A minibinder for a plasmid stabilization protein from Flavobacteriaceae

A tryptophan sits on the first strand of our target, a plasmid stabilization system protein from Flavobacteriaceae. Its broad ring offers a nonpolar surface beside two neighboring helices, which mix hydrophobic side chains with charged ones. The structures and binding outcomes described here all come from prediction, and none is measured.

The target sequence is: MEIIWTRSARLTYIEVLENLKKRWTKKEMKNFNNLTNQLLEKIKNKQVTHPFANDKIGIRKGIVHKNVSLFYQEDRVNNKIYLVTFFNNRMNPKSLKKLLK

The starting binder, 71 residues long, is: MSARAKRDKKELLRLAKKFKRLKRAGASKAALRRQREKVRQALVNLNESRGWHVDPEVQDVQVDLLVMDDD

Predicted structure:
Amino acid sequence: MEIIWTRSARLTYIEVLENLKKRWTKKEMKNFNNLTNQLLEKIKNKQVTHPFANDKIGIRKGIVHKNVSLFYQEDRVNNKIYLVTFFNNRMNPKSLKKLLK
Amino acid sequence: MSARAKRDKKELLRLAKKFKRLKRAGASKAALRRQREKVRQALVNLNESRGWHVDPEVQDVQVDLLVMDDD
Repeated sequence: MEIIWTRSARLTYIEVLENLKKRWTKKEMKNFNNLTNQLLEKIKNKQVTHPFANDKIGIRKGIVHKNVSLFYQEDRVNNKIYLVTFFNNRMNPKSLKKLLK
Repeated sequence: MSARAKRDKKELLRLAKKFKRLKRAGASKAALRRQREKVRQALVNLNESRGWHVDPEVQDVQVDLLVMDDD
């Protein structure tokens, strides 16, 4: 099973990190990256199954950190997981409307 | 995680620790750039062996986090 970082996941991951570094220590920033990697391993190894945020297009929501979510889509036919968006609760929710419709 | 991915992760962490030692020892900017490139390539190798297709910009940010000192 492969994990694919989409353009949206790239942009939102970087945006989340830029917002967090305004308030977080270096240790917390490193921990966020560790938690991200741990969640991806669990999803890849099917050690967790997260609820759907949009079941019509198969978008699931996982929690990376208490205020940061990862939206992802599993393509079981091709054994791929697409990372769609990282979202911090303090970010503009308009970016989520497309995922939730 | 595959045996190859486990070896690549161990190498990545070793190289990141070496970067931090060099920086604390006052190594030149050129020496640190060379070591950072080794860390970056090790992260690329790990991602290939674990099947993660990560955008280069994300990998670059993650290298910065790996080599950052926890003070």

That tryptophan is target Trp5. In the starting model, a binder loop spanning Gly51 to Asp55 runs along its strand and reaches target Arg10. The binder's third helix then crosses target Tyr13, Leu17, Met29 and Asn33, and its tail meets target Lys26 and Lys30. Every substitution is in the binder, and each mutant is built from and compared with the running best, initially this design.

We begin with p.Glu57Asp. Glu57, in the third helix, forms a salt bridge with target Arg10 and packs against Ile14. The change seems to do nothing to predicted binding, and the starting design remains the running best. Aspartate keeps the charge but is a carbon shorter, and it only grazes both partners. This salt bridge may be dispensable because binder Asp55 also pairs with Arg10.

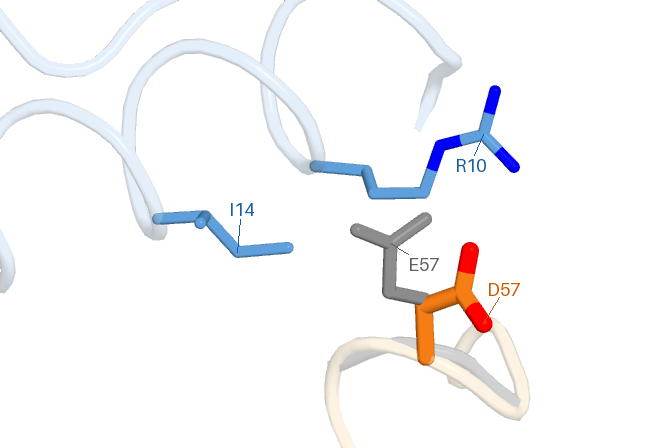
The p.Glu57Asp substitution beside target Arg10 and Ile14, with the old side chain gray, the new one orange and target residues blue. Each close-up shows one of several predicted models, with close polar atoms joined by dashes; the text counts only contacts that most of the models share.

Next, the binder is altered by p.Gly51Ile and p.His53Tyr. Gly51 hydrogen-bonds backbone to backbone with target Ile3. His53 does likewise with Ile3 and Trp5, while also hydrogen-bonding to Glu2 and packing on Glu2 and Ile4. The predicted grip is greatly loosened, and the model cannot place the binder reliably. Isoleucine restricts a backbone that glycine leaves flexible, and tyrosine is bulkier than histidine, so either could upset the pairing with the strand.

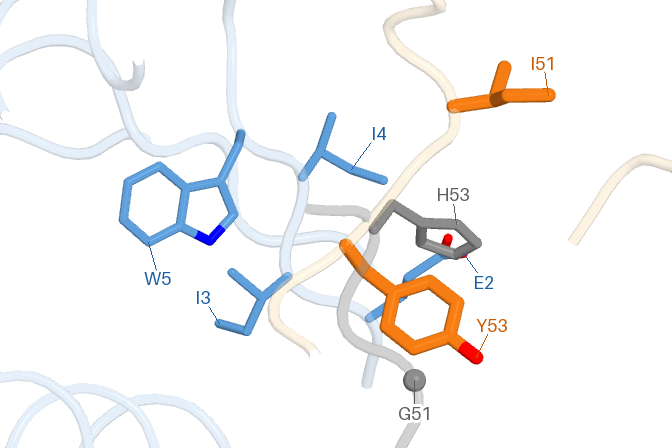
The p.His53Tyr and p.Gly51Ile substitutions with target Glu2, Ile3, Ile4 and Trp5.

The substitution p.Leu65Ile replaces a third-helix leucine resting on target Leu17, Met29 and Asn33. Scoring it suggests much poorer predicted binding. Isoleucine keeps those partners and adds Lys30, but its neighbors rearrange: binder Val61 now packs on target Leu17, and binder Gln62 trades target Asn33 for Tyr13. Branching next to the backbone probably changes how the helix sits. Notice that added contacts need not mean a better fit.

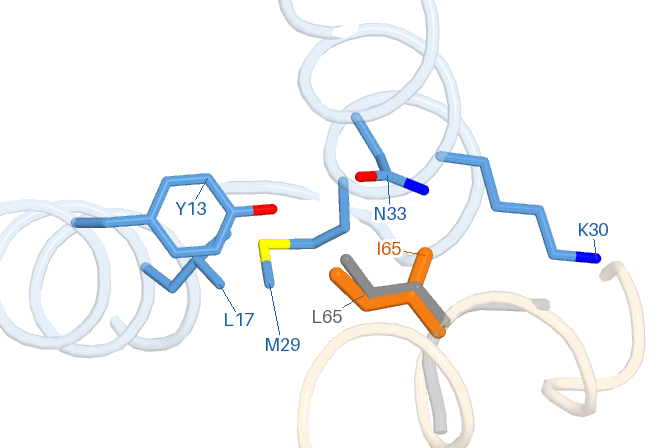
The p.Leu65Ile substitution among target Tyr13, Leu17, Met29, Lys30 and Asn33.

With p.Val54Leu we return to the loop, where Val54 packs on target Trp5. The effect on computed binding is strongly negative. No trustworthy pose emerges, so there are no new contacts to inspect. Valine is compact and suits an extended backbone, whereas the longer leucine may not fit beside the ring.

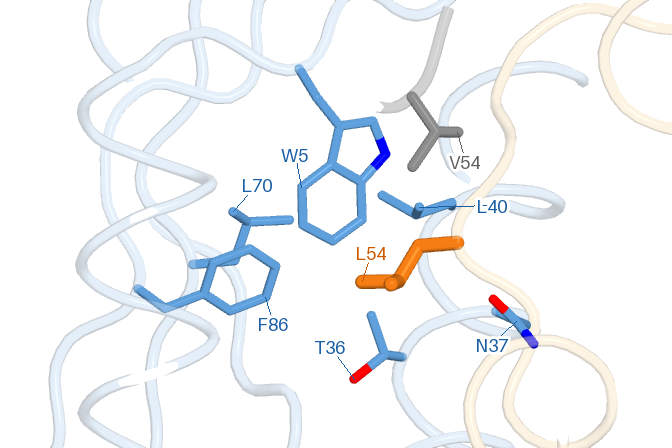
The p.Val54Leu mutant laid onto the earlier pose, with target Trp5, Thr36, Asn37, Leu40, Leu70 and Phe86.

Now p.Arg50Asp is combined with p.Glu57Asp. Arg50, in the second helix, hydrogen-bonds through its backbone to target Lys44, and Glu57 contacts Arg10 and Ile14. The predicted verdict on binding is much worse, with no dependable placement. Since p.Glu57Asp alone is tolerated, suspicion falls on position 50. A backbone bond does not require arginine, so the reason is unclear, though aspartate may destabilize the helix leading into the loop.

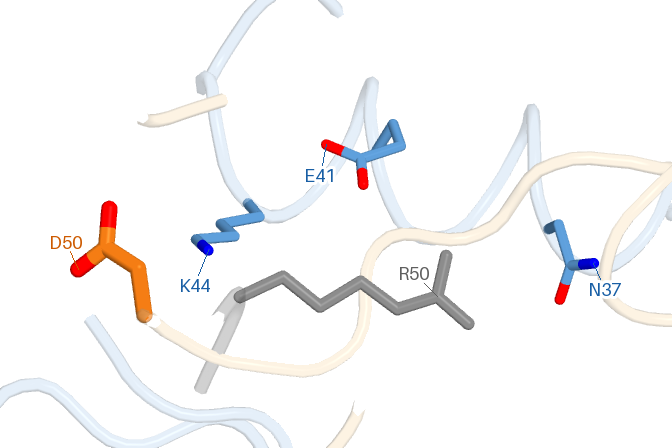
The p.Arg50Asp substitution, with the mutant laid onto the earlier pose, near target Asn37, Glu41 and Lys44.

Another mutant carries p.Asp55Asn and p.Leu65Ser. Asp55 packs and forms a salt bridge with target Arg10, while Leu65 covers Leu17, Met29 and Asn33. The pair seems to hurt predicted binding badly, leaving the binder's position uncertain. Asparagine removes a charge and serine removes most of a hydrophobic side chain. Either loss could matter, and this mutant cannot separate them.

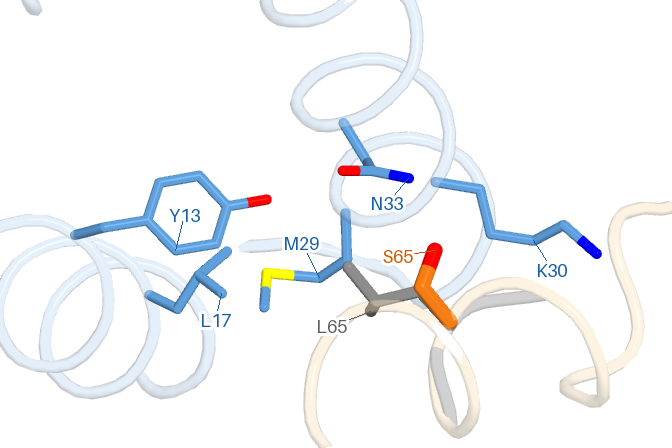
The p.Leu65Ser substitution, with the mutant laid onto the earlier pose, among target Tyr13, Leu17, Met29, Lys30 and Asn33.

The binder is next altered by p.Arg4Lys and p.Asp69Glu. Arg4, in the first helix, has no consistent contact with the target, and Asp69, in the tail, only brushes Lys26. The modelled grip is tightened, and this mutant becomes the running best, so both substitutions carry forward. Neither new residue gains a contact, but binder Asp71 now packs on target Lys26. The tail may settle better, although the contacts do not reveal which substitution helps.

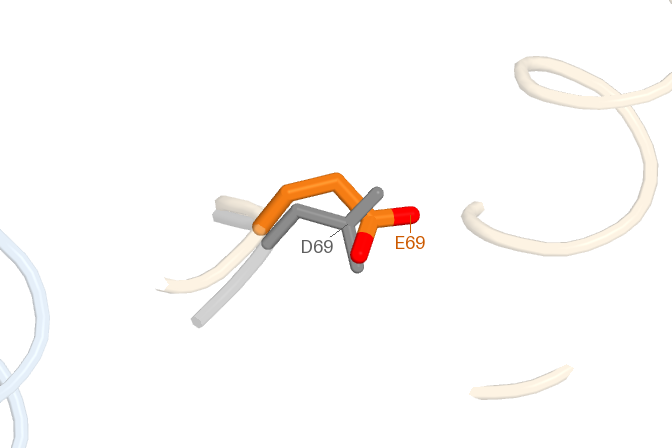
The p.Asp69Glu substitution, with no target residue close enough to draw.

Consider p.Glu57Gln with p.Met68Tyr. Glu57 contacts target Arg10 and Ile14, while Met68 packs on Lys26 and hydrogen-bonds through its backbone to Lys30. Scoring the pair suggests far poorer predicted binding. Gln57 still touches Arg10, with a hydrogen bond replacing the salt bridge. Tyr68 keeps methionine's contacts, but binder Asp71 stops packing on Lys26. The stiff ring may disturb the tail, though the lost charge could contribute too.

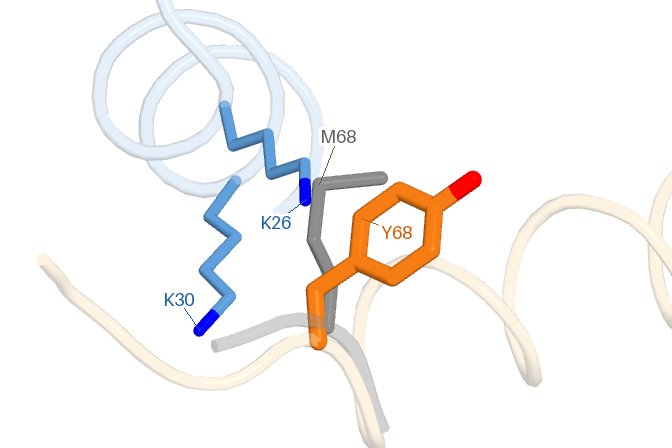
The p.Met68Tyr substitution beside target Lys26 and Lys30.

The following mutant joins p.His53Phe and p.Asp70Ile. His53 pairs with the target strand and packs on Glu2 and Ile4, and Asp70 forms a salt bridge with Lys30. The effect on predicted binding is severely negative, and no convincing pose remains. Both substitutions put hydrophobic groups where polar ones faced charged target residues. As with tyrosine earlier, a larger ring at position 53 is suspect but is not tested alone.

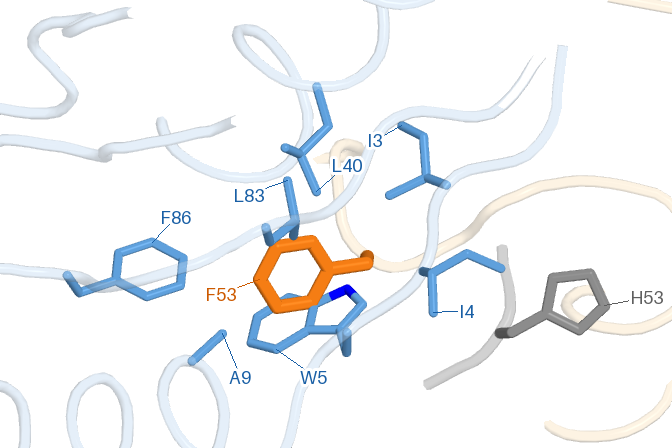
The p.His53Phe substitution, with the mutant laid onto the earlier pose, near target Ile3, Ile4, Trp5, Ala9, Leu40, Leu83 and Phe86.

Then come p.Val58Thr and p.Asp71Asn. Val58, in the third helix, packs on target Trp5, Arg10 and Tyr13. The terminal Asp71 lies against Thr25 and Lys26 and hydrogen-bonds to the latter's backbone. The computed verdict on binding is far worse. Thr58 loses Arg10, and Asn71 merely skims Lys26 and Lys27. Binder Val61 gains target Ile14, while binder Gln62 leaves Asn33. A polar group in a nonpolar patch and a less acidic tail are both plausible costs.

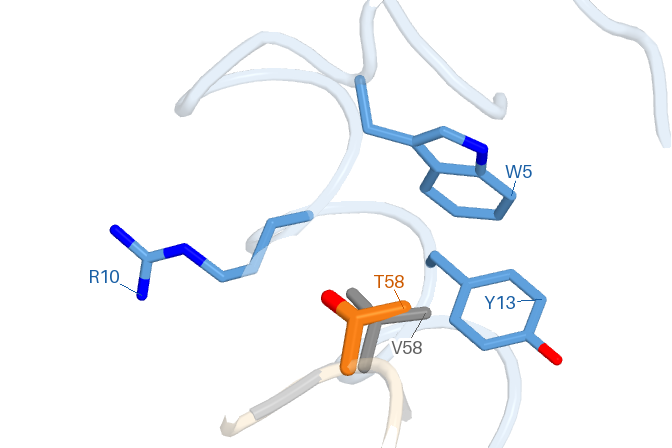
The p.Val58Thr substitution with target Trp5, Arg10 and Tyr13.

The substitution p.Trp52Val acts on a loop residue whose ring lies against target Ile3, Asn37, Leu40 and Glu41. It seems to hurt predicted binding greatly, and the model finds no reliable arrangement. Valine is hydrophobic, but probably too short to span the space between the target's strand and helix.

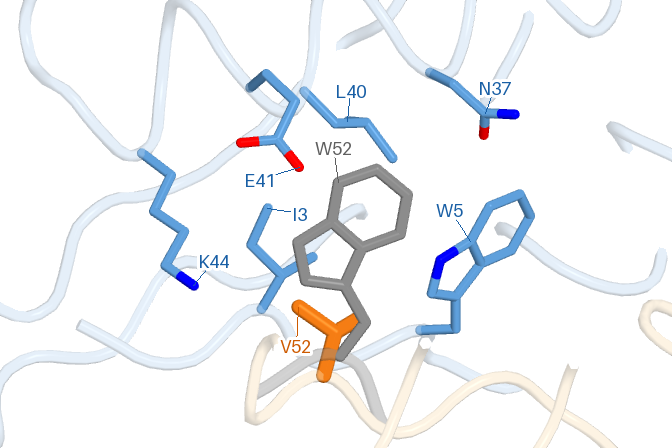
The p.Trp52Val mutant laid onto the earlier pose, with target Ile3, Trp5, Asn37, Leu40, Glu41 and Lys44.

The binder is now altered by p.Arg50Met and p.Asp55Glu. Arg50 makes the backbone bond to target Lys44, and Asp55 pairs with Arg10. The expected grip is sharply loosened, again without a credible pose. Methionine drops a positive charge, while glutamate keeps a negative one but holds it farther out. The loop may need exact geometry at both ends, though neither substitution can be blamed individually.

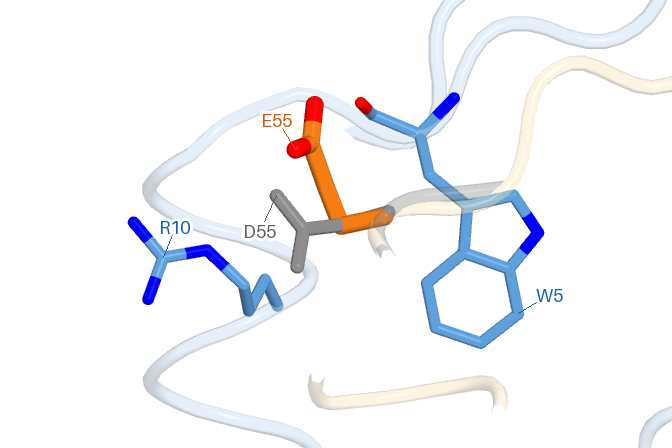
The p.Asp55Glu substitution, with the mutant laid onto the earlier pose, beside target Trp5 and Arg10.

Next are p.Val61Tyr and p.Met68Tyr. Val61, in the third helix, scarcely reaches target Ile14 and Leu17, and Met68 contacts Lys26 and Lys30. Scoring this mutant suggests much poorer predicted binding. Tyr61 packs on Leu17 and Glu18 and hydrogen-bonds to Glu18, while Tyr68 preserves the old contacts, so the contacts do not explain the decline. Both mutants containing Tyr68 fare badly, which casts suspicion on it without isolating it.

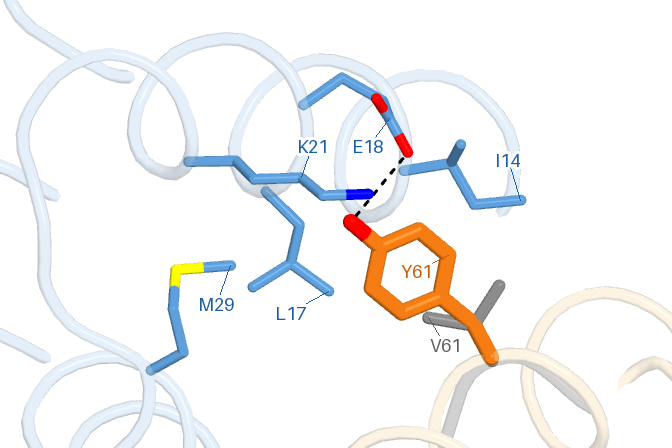
The p.Val61Tyr substitution among target Ile14, Leu17, Glu18, Lys21 and Met29.

The pair p.Met1Leu and p.Glu69Gln changes peripheral residues: Met1 lightly touches target Glu41, and Glu69 lightly touches Lys26. The effect on modelled binding is negative. Both contacts stay faint, and binder Gln62 no longer packs on target Asn33. Removing a charge near the target's lysines might weaken longer-range attraction, but the contacts offer little explanation.

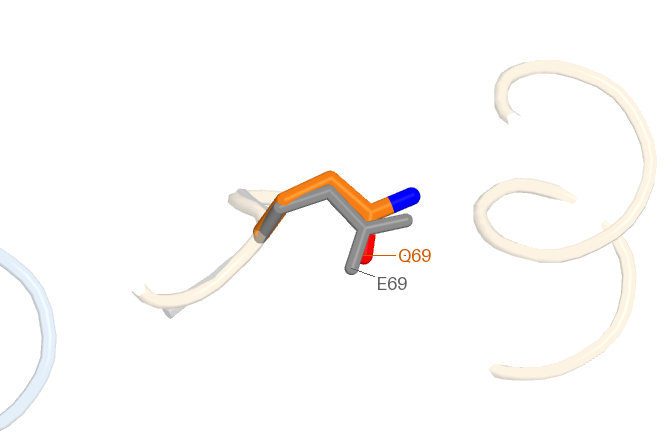
The p.Glu69Gln substitution, with no target residue near enough to show.

Now p.Val58Thr appears alone, replacing the valine that packs on target Trp5, Arg10 and Tyr13. The predicted verdict on binding is worse. Threonine again loses Arg10, and binder Gln62 leaves target Asn33 to pack on Tyr13. Threonine has valine's shape with a hydroxyl replacing a methyl, so this spot apparently prefers a nonpolar group. The decline is smaller than with p.Asp71Asn included, suggesting that Asp71 also contributes.

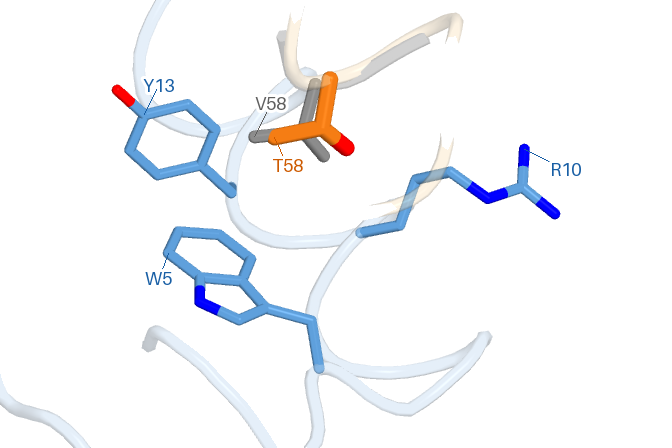
The p.Val58Thr substitution on its own, beside target Trp5, Arg10 and Tyr13.

With p.Trp52Phe we revisit the ring lying on target Ile3, Asn37, Leu40 and Glu41. The change seems to help predicted binding, and this mutant becomes the running best. Phenylalanine keeps Ile3, Leu40 and Glu41 and exchanges Asn37 for Lys44, while binder Glu57 now also packs on target Arg10. The smaller ring may seat more comfortably while still providing the reach that valine lacks.

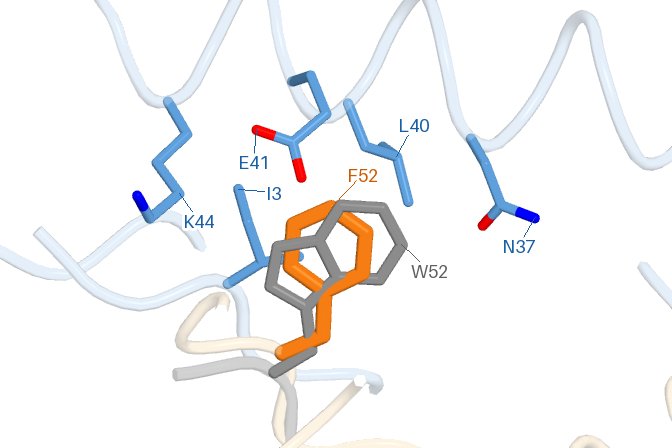
The p.Trp52Phe substitution among target Ile3, Asn37, Leu40, Glu41 and Lys44.

The best design overall carries p.Arg4Lys, p.Trp52Phe and p.Asp69Glu. It is predicted to bind better than the starting design, and its interface is modelled with confidence.

Its sequence is: MSAKAKRDKKELLRLAKKFKRLKRAGASKAALRRQREKVRQALVNLNESRGFHVDPEVQDVQVDLLVMEDD

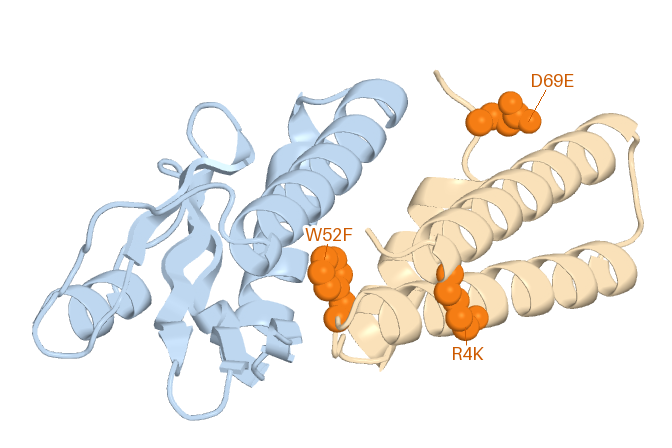
The whole final complex, with the target pale blue, the binder pale orange and the side chains that differ from the start as orange spheres.

For this target, the predictions favor a binder loop that pairs its backbone with target Ile3 and Trp5. That loop does best with an aromatic ring at position 52, phenylalanine ahead of tryptophan, and a compact valine at 54. Binder Arg50, Gly51, His53 and Asp55 are worth retaining, although each is changed only alongside another residue. In the third helix, the favored residues are a nonpolar valine at 58 against target Trp5 and Tyr13, and leucine at 65 against target Leu17 and Met29. Position 57 accepts either acidic side chain. Binder Gln62 is probably best kept on target Asn33, and the tail appears to prefer Met68 followed by acidic residues near target Lys26 and Lys30.

The predictions argue against a small side chain at binder position 52, a longer one at 54, a hydroxyl at 58 and branching next to the backbone at 65. More tentatively, they discourage tyrosine at 68 and any loss of negative charge from the tail.